Engineer: What is the target, and where is the site?

Analyst: It is a DUF2573 domain-containing protein from Bacillaceae, possibly a single domain of it. The site lies on helices that mix hydrophobic, polar and charged side chains. Every structure and binding outcome here is computed, not measured at the bench.

Engineer: The target sequence is: MDKTFKDQFDGLFEKYCDLLIGTSEADRQERVQMWALYTHMAKTMPNLVRHWNAEYPEFKLAMKQVSTEVKEMNEQHRENNQKRKDD

The starting minibinder, our first baseline, is: SDLMTKEEFERLQRVVQEAEGPSEEIIELLERMAENGEAARAARVFRSEIEWTRALLADPNTAISRSELESFLEKYQRALERAEALAAEEAAN

Structure prediction before any mutation:
């Protein structure tokens, strides 16, 4: 993998996190990555996700917490943007 | 705007909910967990699955049929009772 391409892709994802939740801090970026990949797999390969959750029910619960955290961060970020717009 | 809307987030979550529906495989795995000395952990997960299933029942847009969800809720409640009995037995030792 070309180093320049990898840096550019990492930068794209950092920008995605900035636009989605207002930060690209490493912990939160990791949660966004997990959420985005899991959501994509649930959309494109729902049987994979279903079978994984049946084998690992505690993963399902942990993944719900990750998804909820991303949703809450997006809601807070959206509210912050609305306040700046109302300025 | 580049921001994802509240409605789009909710659409994505409903798609995921359909893939995360209740199943017999979940019951079997959690009952094995309870029988293998982790009954309190199994009971906690069953309670969370019951809550999850009730949330699906309350959502008018869920893809899983009401009768199927109600059937699983009954199965989960019975399995929770068994797991709680095992957890009480483990705590007494």
């Amino acid at each position: 993998m070309d180093k320049t391409f990898k840096d550019q892709f990492d930068g794209l994802f950092e920008k995605y996190c900035d636009l989605l939740i207002g930060t690209s801090e490493a912990d939160r970026q990791e949660r966004v990555q997990m959420w985005a990949l899991y959501t994509h797999m649930a959309k494109t390969m729902p049987n994979l996700v279903r079978h994984w959750n049946a084998e690992y029910p505690e993963f399902k619960l942990a993944m719900k917490q990750v998804s909820t955290e991303v949703k809450e961060m997006n809601e807070q970020h959206r509210e912050n943007n609305q306040k700046r717009k109302d300025d | 705007s580049d921001l994802m809307t509240k409605e789009e987030f909710e659409r994505l979550q409903r798609v995921v909910q359909e893939a995360e529906g209740p199943s017999e495989e979940i019951i079997e795995l959690l009952e094995r967990m309870a029988e293998n000395g982790e009954a309190a952990r199994a009971a906690r997960v069953f309670r969370s699955e019951i809550e999850w299933t009730r949330a699906l029942l309350a959502d008018p847009n869920t893809a899983i049929s009401r009768s199927e969800l109600e059937s699983f809720l009954e199965k989960y409640q019975r399995a929770l009772e068994r797991a709680e009995a095992l957890a009480a037995e483990e705590a007494a030792n």

Assuming a variant with A19G and E25K were built, would it beat that baseline?

Analyst: Probably not; it is predicted to fall short. Neither design has a reliable pose, so contacts cannot explain why. Glycine may loosen the binder's first helix, and E25K reverses a charge on its second, but their effects cannot be separated.

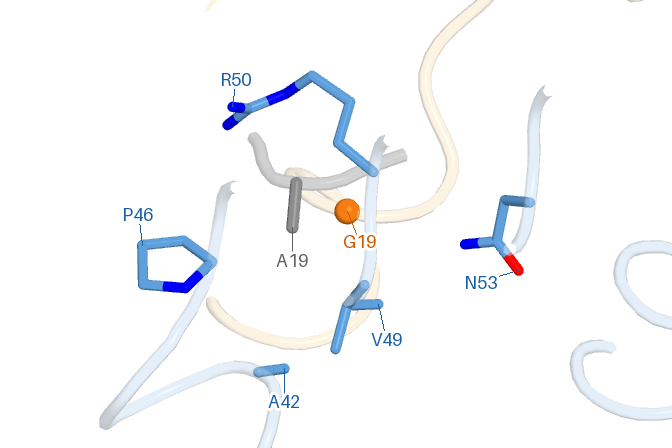
A19G near target A42, P46, V49, R50 and N53, with the old side chain gray, the new one orange and target residues blue. Only one of the repeated predictions is pictured each time, with dashes for its possible hydrogen bonds; the text follows the consensus of the predictions, so the two can differ.

Engineer: What happens to binding if we go with E20R?

Analyst: Predicted binding gets weaker. This binder loop position turns from negative to positive, but there is still no dependable pose to interpret. The start remains the baseline.

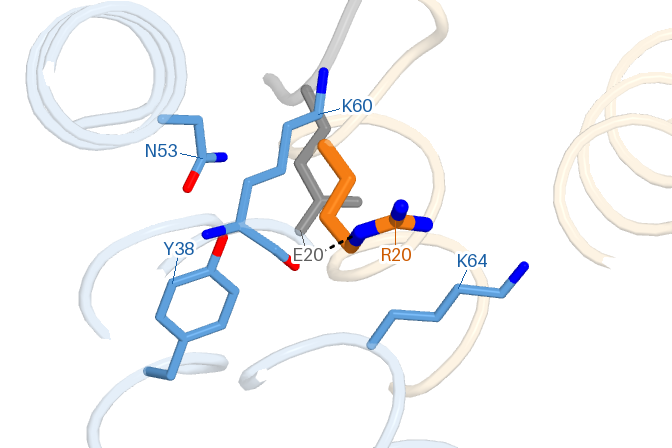
E20R beside target Y38, N53, K60 and K64.

Engineer: How does M4I compare with the baseline?

Analyst: It is expected to underperform. A flexible methionine in the binder's opening loop becomes a stiffer, branched isoleucine. With neither version placed reliably, the cause is unclear, and the swap is dropped.

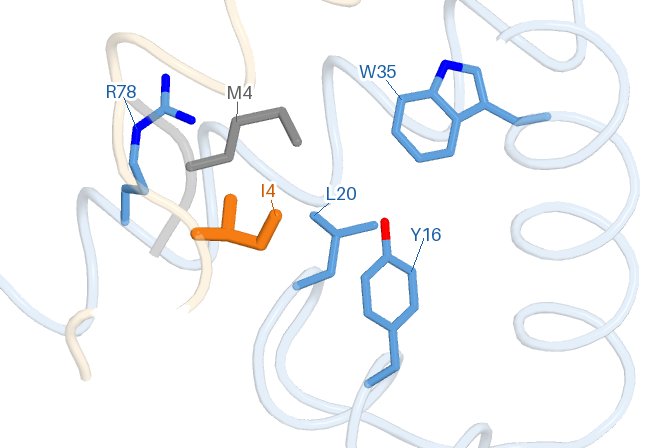
M4I with target Y16, L20, W35 and R78.

Engineer: Judge E20V with V45I: does binding drop?

Analyst: No, it climbs sharply in the prediction, and a well-defined pose appears. Binder V20 rests against target Y38, M63 and K64, with a backbone hydrogen bond to K64. A small hydrophobe plausibly suits that ring and those carbon chains better than glutamate does. I45, on the binder's third helix, only grazes target L61, though neither swap is tested alone. Both enter the baseline.

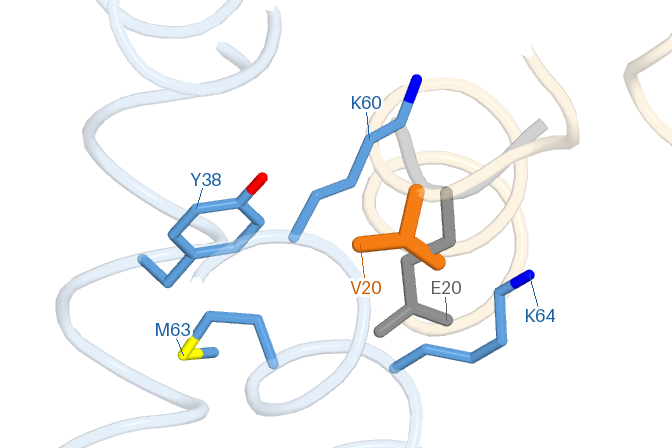
E20V with target Y38, K60, M63 and K64, the old binder overlaid on the new pose.

Engineer: If V15R and V20I were the only differences from the baseline, would binding remain the same?

Analyst: No, it is predicted to decrease greatly, and the pose becomes uncertain. V15, on the binder's first helix, normally fits against target T39, A42 and K43. Arginine would bring bulk and positive charge near that lysine, while isoleucine might crowd the spot V20 fills. Either could be responsible, and both valines stay.

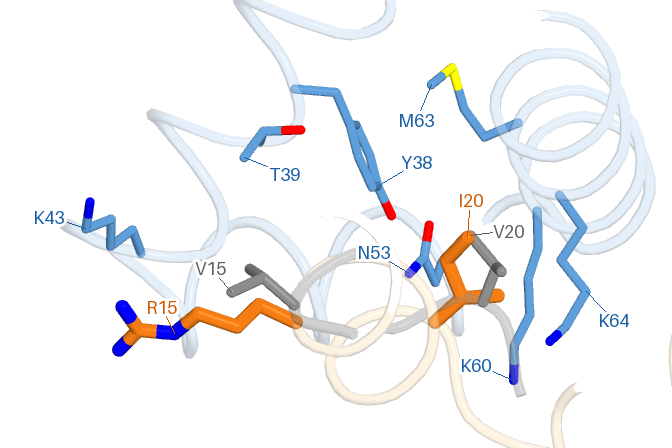
V15R and V20I among target Y38, T39, K43, M63 and K64.

Engineer: Does I26S favor binding or disfavor it?

Analyst: The prediction disfavors it. I26, on the binder's second helix, lies against target K60 and L61, whereas serine just brushes K60. New contacts appear, including a salt bridge from binder R41 to target E58, but binder V20 loses its hydrogen bond to target K64. Isoleucine's hydrophobic bulk seems to help seat the binder, and it stays.

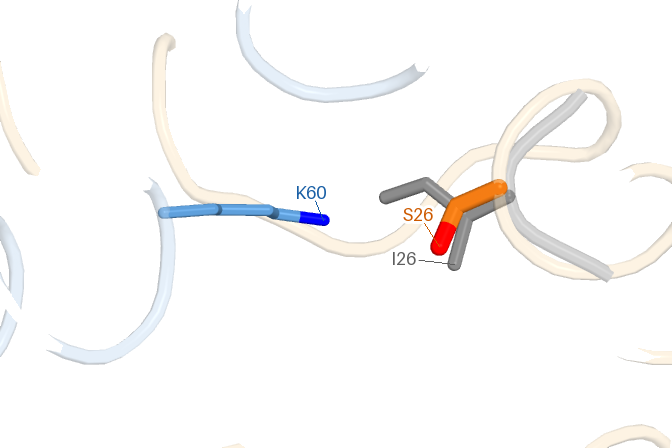
I26S beside target K60, the old binder overlaid on the new pose.

Engineer: Would a D2W variant beat the baseline?

Analyst: Most likely, yes; modelled binding improves. Aspartate in the binder's opening loop has no lasting contact, while tryptophan lies against target K15 and L19. Its broad ring probably extends the interface by covering the leucine and the lysine's carbon chain. D2W is carried forward.

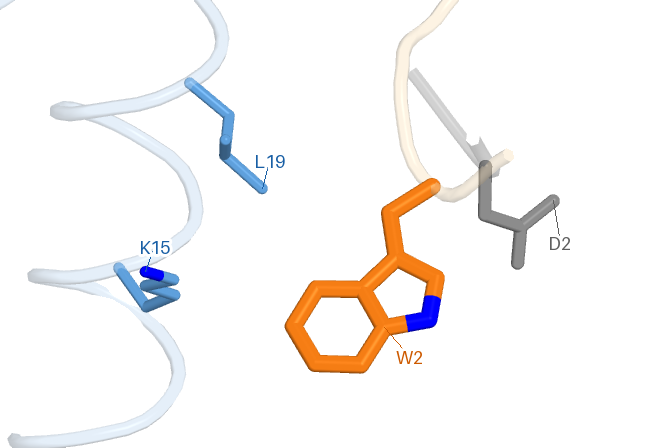
D2W with target K15 and L19.

Engineer: What happens with Q13W and G21E together?

Analyst: Predicted binding gets much weaker. Q13, on the binder's first helix, hydrogen-bonds to target S67 and touches K71. Tryptophan touches both, plus T68, but lacks that bond. In the binder's loop, G21 makes a backbone hydrogen bond to target K60, which glutamate hardly reaches. Binder V16 also leaves target Y38 and T39. The added bulk may disturb a close fit, and neither swap is kept.

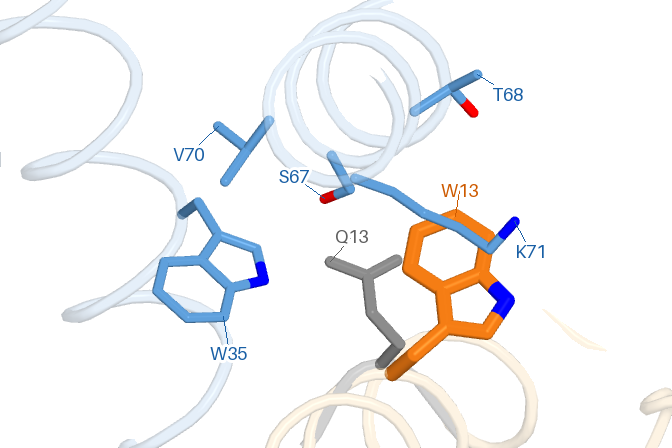
Q13W among target W35, S67, T68, V70 and K71.

Engineer: Evaluate K6E with I26D against the baseline.

Analyst: The pair is predicted to underperform. Position 6, on the binder's first helix, only skims target R78 either way. Binder D26 trades packing against target K60 and L61 for a salt bridge to K60, and binder V20 again loses its bond to target K64. The resemblance to the serine round suggests that charge pairing does not replace hydrophobic packing here. The baseline stands.

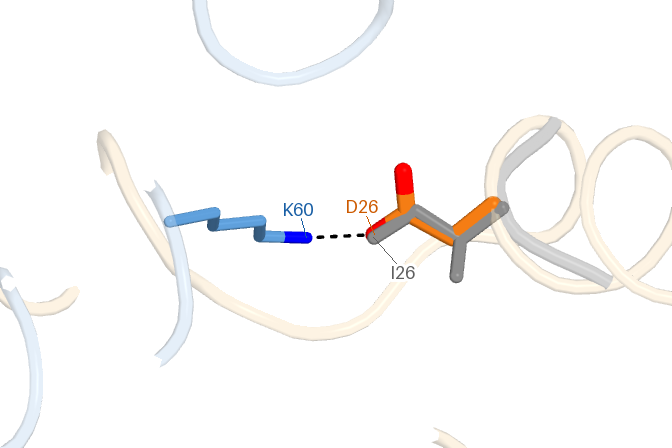
I26D beside target K60, the old binder superimposed on the new pose.

Engineer: Take F9L with E25D: does binding drop?

Analyst: Yes, computed binding drops steeply, and no trustworthy pose remains. In the baseline, first-helix F9 nestles among target L20, W35, V70, K71 and N74, while binder E25 leans on target A54 and P57. Both replacements are smaller and may reach less well, but this round alone cannot divide the blame. Neither is kept.

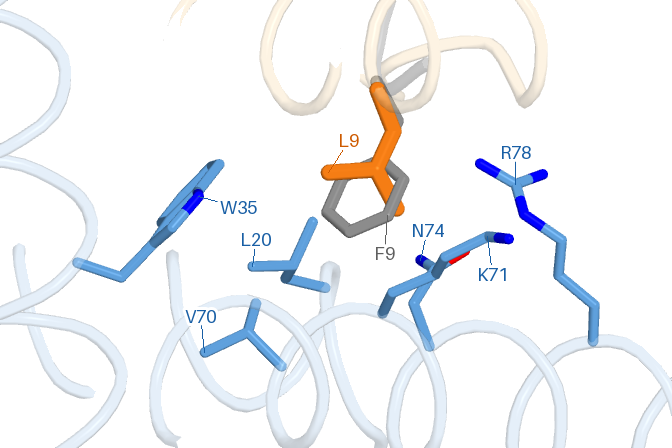
F9L, from the paired swap, with target L20, W35, V70, K71 and N74.

Engineer: If F9L were the only difference, would binding remain the same?

Analyst: No, it is expected to decrease. Leucine keeps target W35 and N74 but loses L20, V70 and K71, so the aromatic ring appears to fill this pocket better. The loss is milder than the pair's, suggesting that E25D adds harm there. F9 stays.

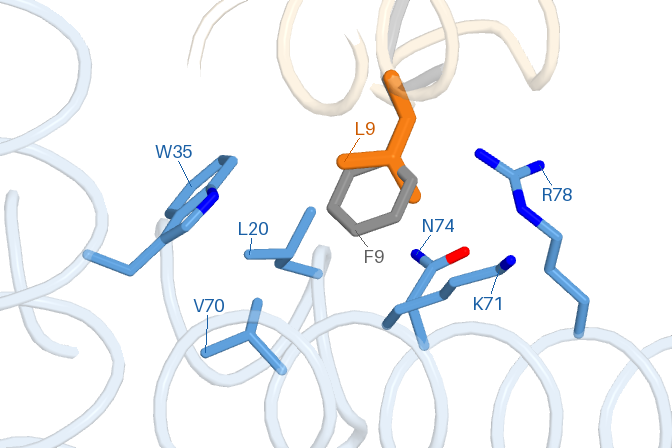
F9L alone, with target L20, W35, V70, K71 and N74.

Engineer: Do L12F and L29A together favor binding or disfavor it?

Analyst: They disfavor it, by prediction. On the binder's first helix, either residue at position 12 meets target W35 and T39. On its second, trimming L29 to alanine exchanges target P57 and E58 for A54. Binder E25 loses its packing too, which suggests that this helix shifts. Both leucines remain.

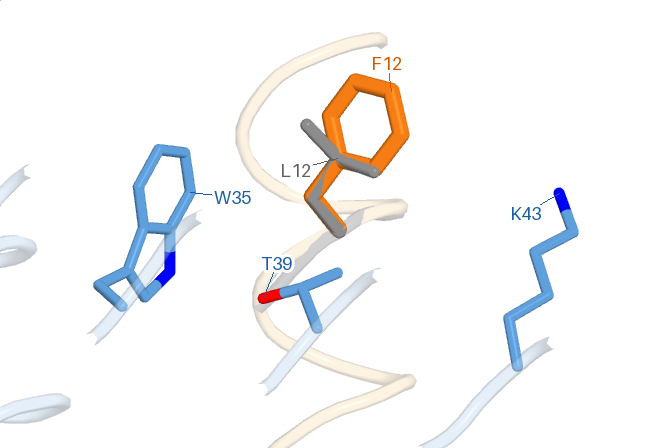
L12F beside target W35, T39 and K43.

Engineer: If L3S and A19Q were built in, would the result beat the baseline?

Analyst: Most likely, yes, on the computed result. Binder A19 touches target Y38 and makes a backbone hydrogen bond to N53. Glutamine keeps both, adds target V49, and hydrogen-bonds to the backbone of P46 and R50. In the binder's opening loop, serine gives up most of L3's contact with target L19. The amide's reach may outweigh that loss, though the swaps are not separated. Both join the baseline.

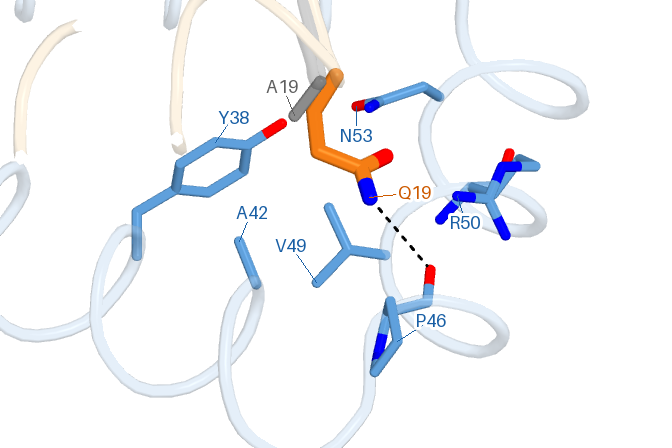
A19Q among target Y38, P46, V49, R50 and N53.

Engineer: What happens to binding with E25H?

Analyst: It gets far weaker in the prediction. Histidine meets target A54 and P57 just as glutamate does, while binder Q19 loses its bond to the backbone of target P46. Losing negative charge near a lysine-rich site might matter, but the contacts do not explain so large a fall. E25 stays.

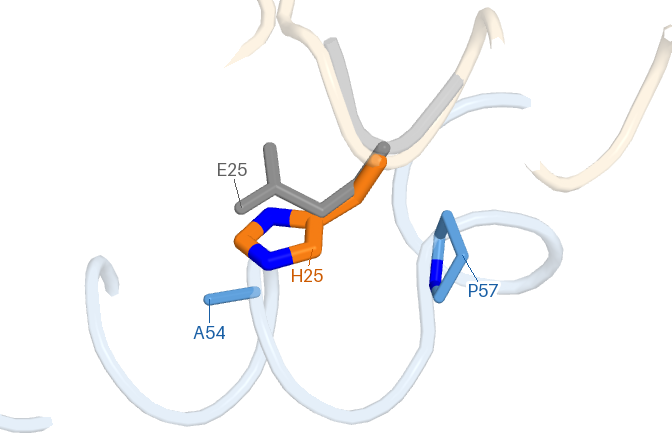
E25H with target A54 and P57.

Engineer: How does F9L with Q19V compare with the baseline?

Analyst: It is expected to bind less well. Binder L9 again reaches only target W35 and N74. Binder V19 lies against target Y38, A42, V49 and R50 and keeps the backbone bond to N53, but cannot make glutamine's side-chain hydrogen bonds. Since F9L is unfavorable alone, valine's own effect is uncertain. Neither is adopted.

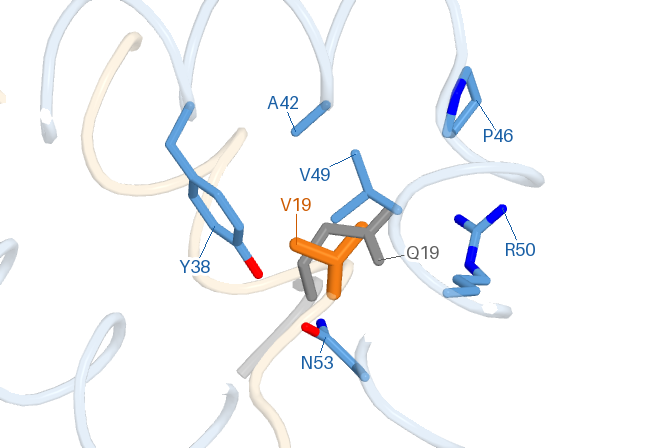
Q19V among target Y38, A42, V49, R50 and N53.

Engineer: Judge L12I with E49Q: does binding drop?

Analyst: Yes, predicted binding drops heavily. Binder I12 retains target W35 and T39, though its branching may disturb the first helix, where Q13, V15 and V16 each lose some packing. On the binder's third helix, Q49 still touches target L61 and K64, but a neutral hydrogen bond replaces the salt bridge to K64. Either swap could contribute, and the baseline holds.

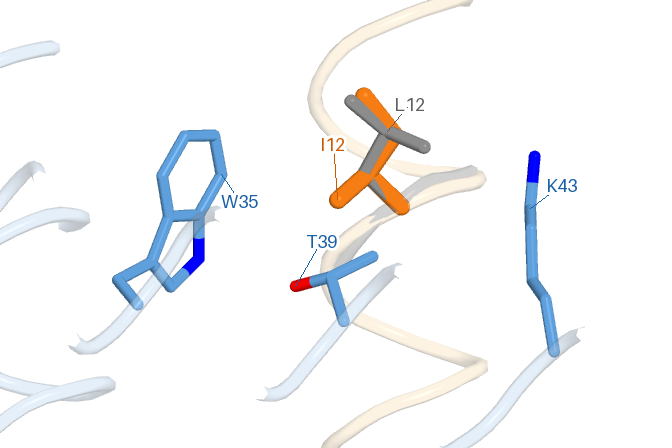
L12I beside target W35, T39 and K43.

Engineer: Which design is best overall?

Analyst: The one carrying D2W, L3S, A19Q, E20V and V45I, which is predicted to bind far better than the start. Its sequence is: SWSMTKEEFERLQRVVQEQVGPSEEIIELLERMAENGEAARAARIFRSEIEWTRALLADPNTAISRSELESFLEKYQRALERAEALAAEEAAN

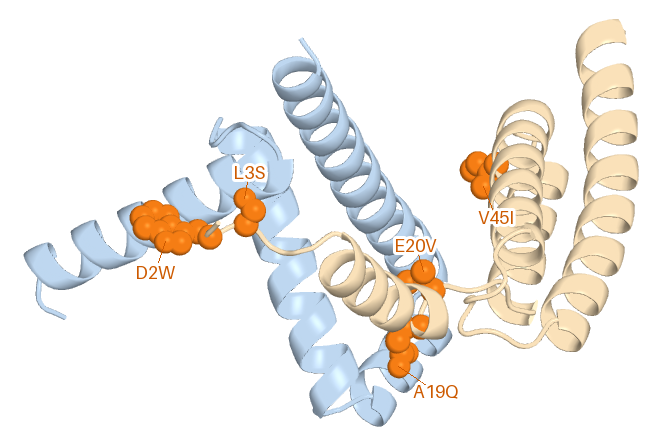
The whole final complex, target pale blue and binder pale orange, with side chains that differ from the start as orange spheres.

Engineer: What does this target want from a binder?

Analyst: The predictions favor aromatic rings at binder position 9, in the pocket around target W35, and at position 2, over target K15 and L19. They favor hydrophobic packing from binder I26 against target K60 and L61, and glutamate over histidine at binder position 25.

With less certainty, because the swaps come in pairs, they favor compact valines at binder positions 15 and 20, leucines at 12 and 29, and glycine at 21. The same caution covers the polar contacts: binder Q13 to target S67, binder Q19 to the target backbone at P46 and R50, and binder E49 to target K64.

They argue against shrinking binder F9, making I26 small and polar, or putting a charge at position 20. A new contact is not enough by itself, since several variants gain some, give up others, and are predicted to bind more weakly.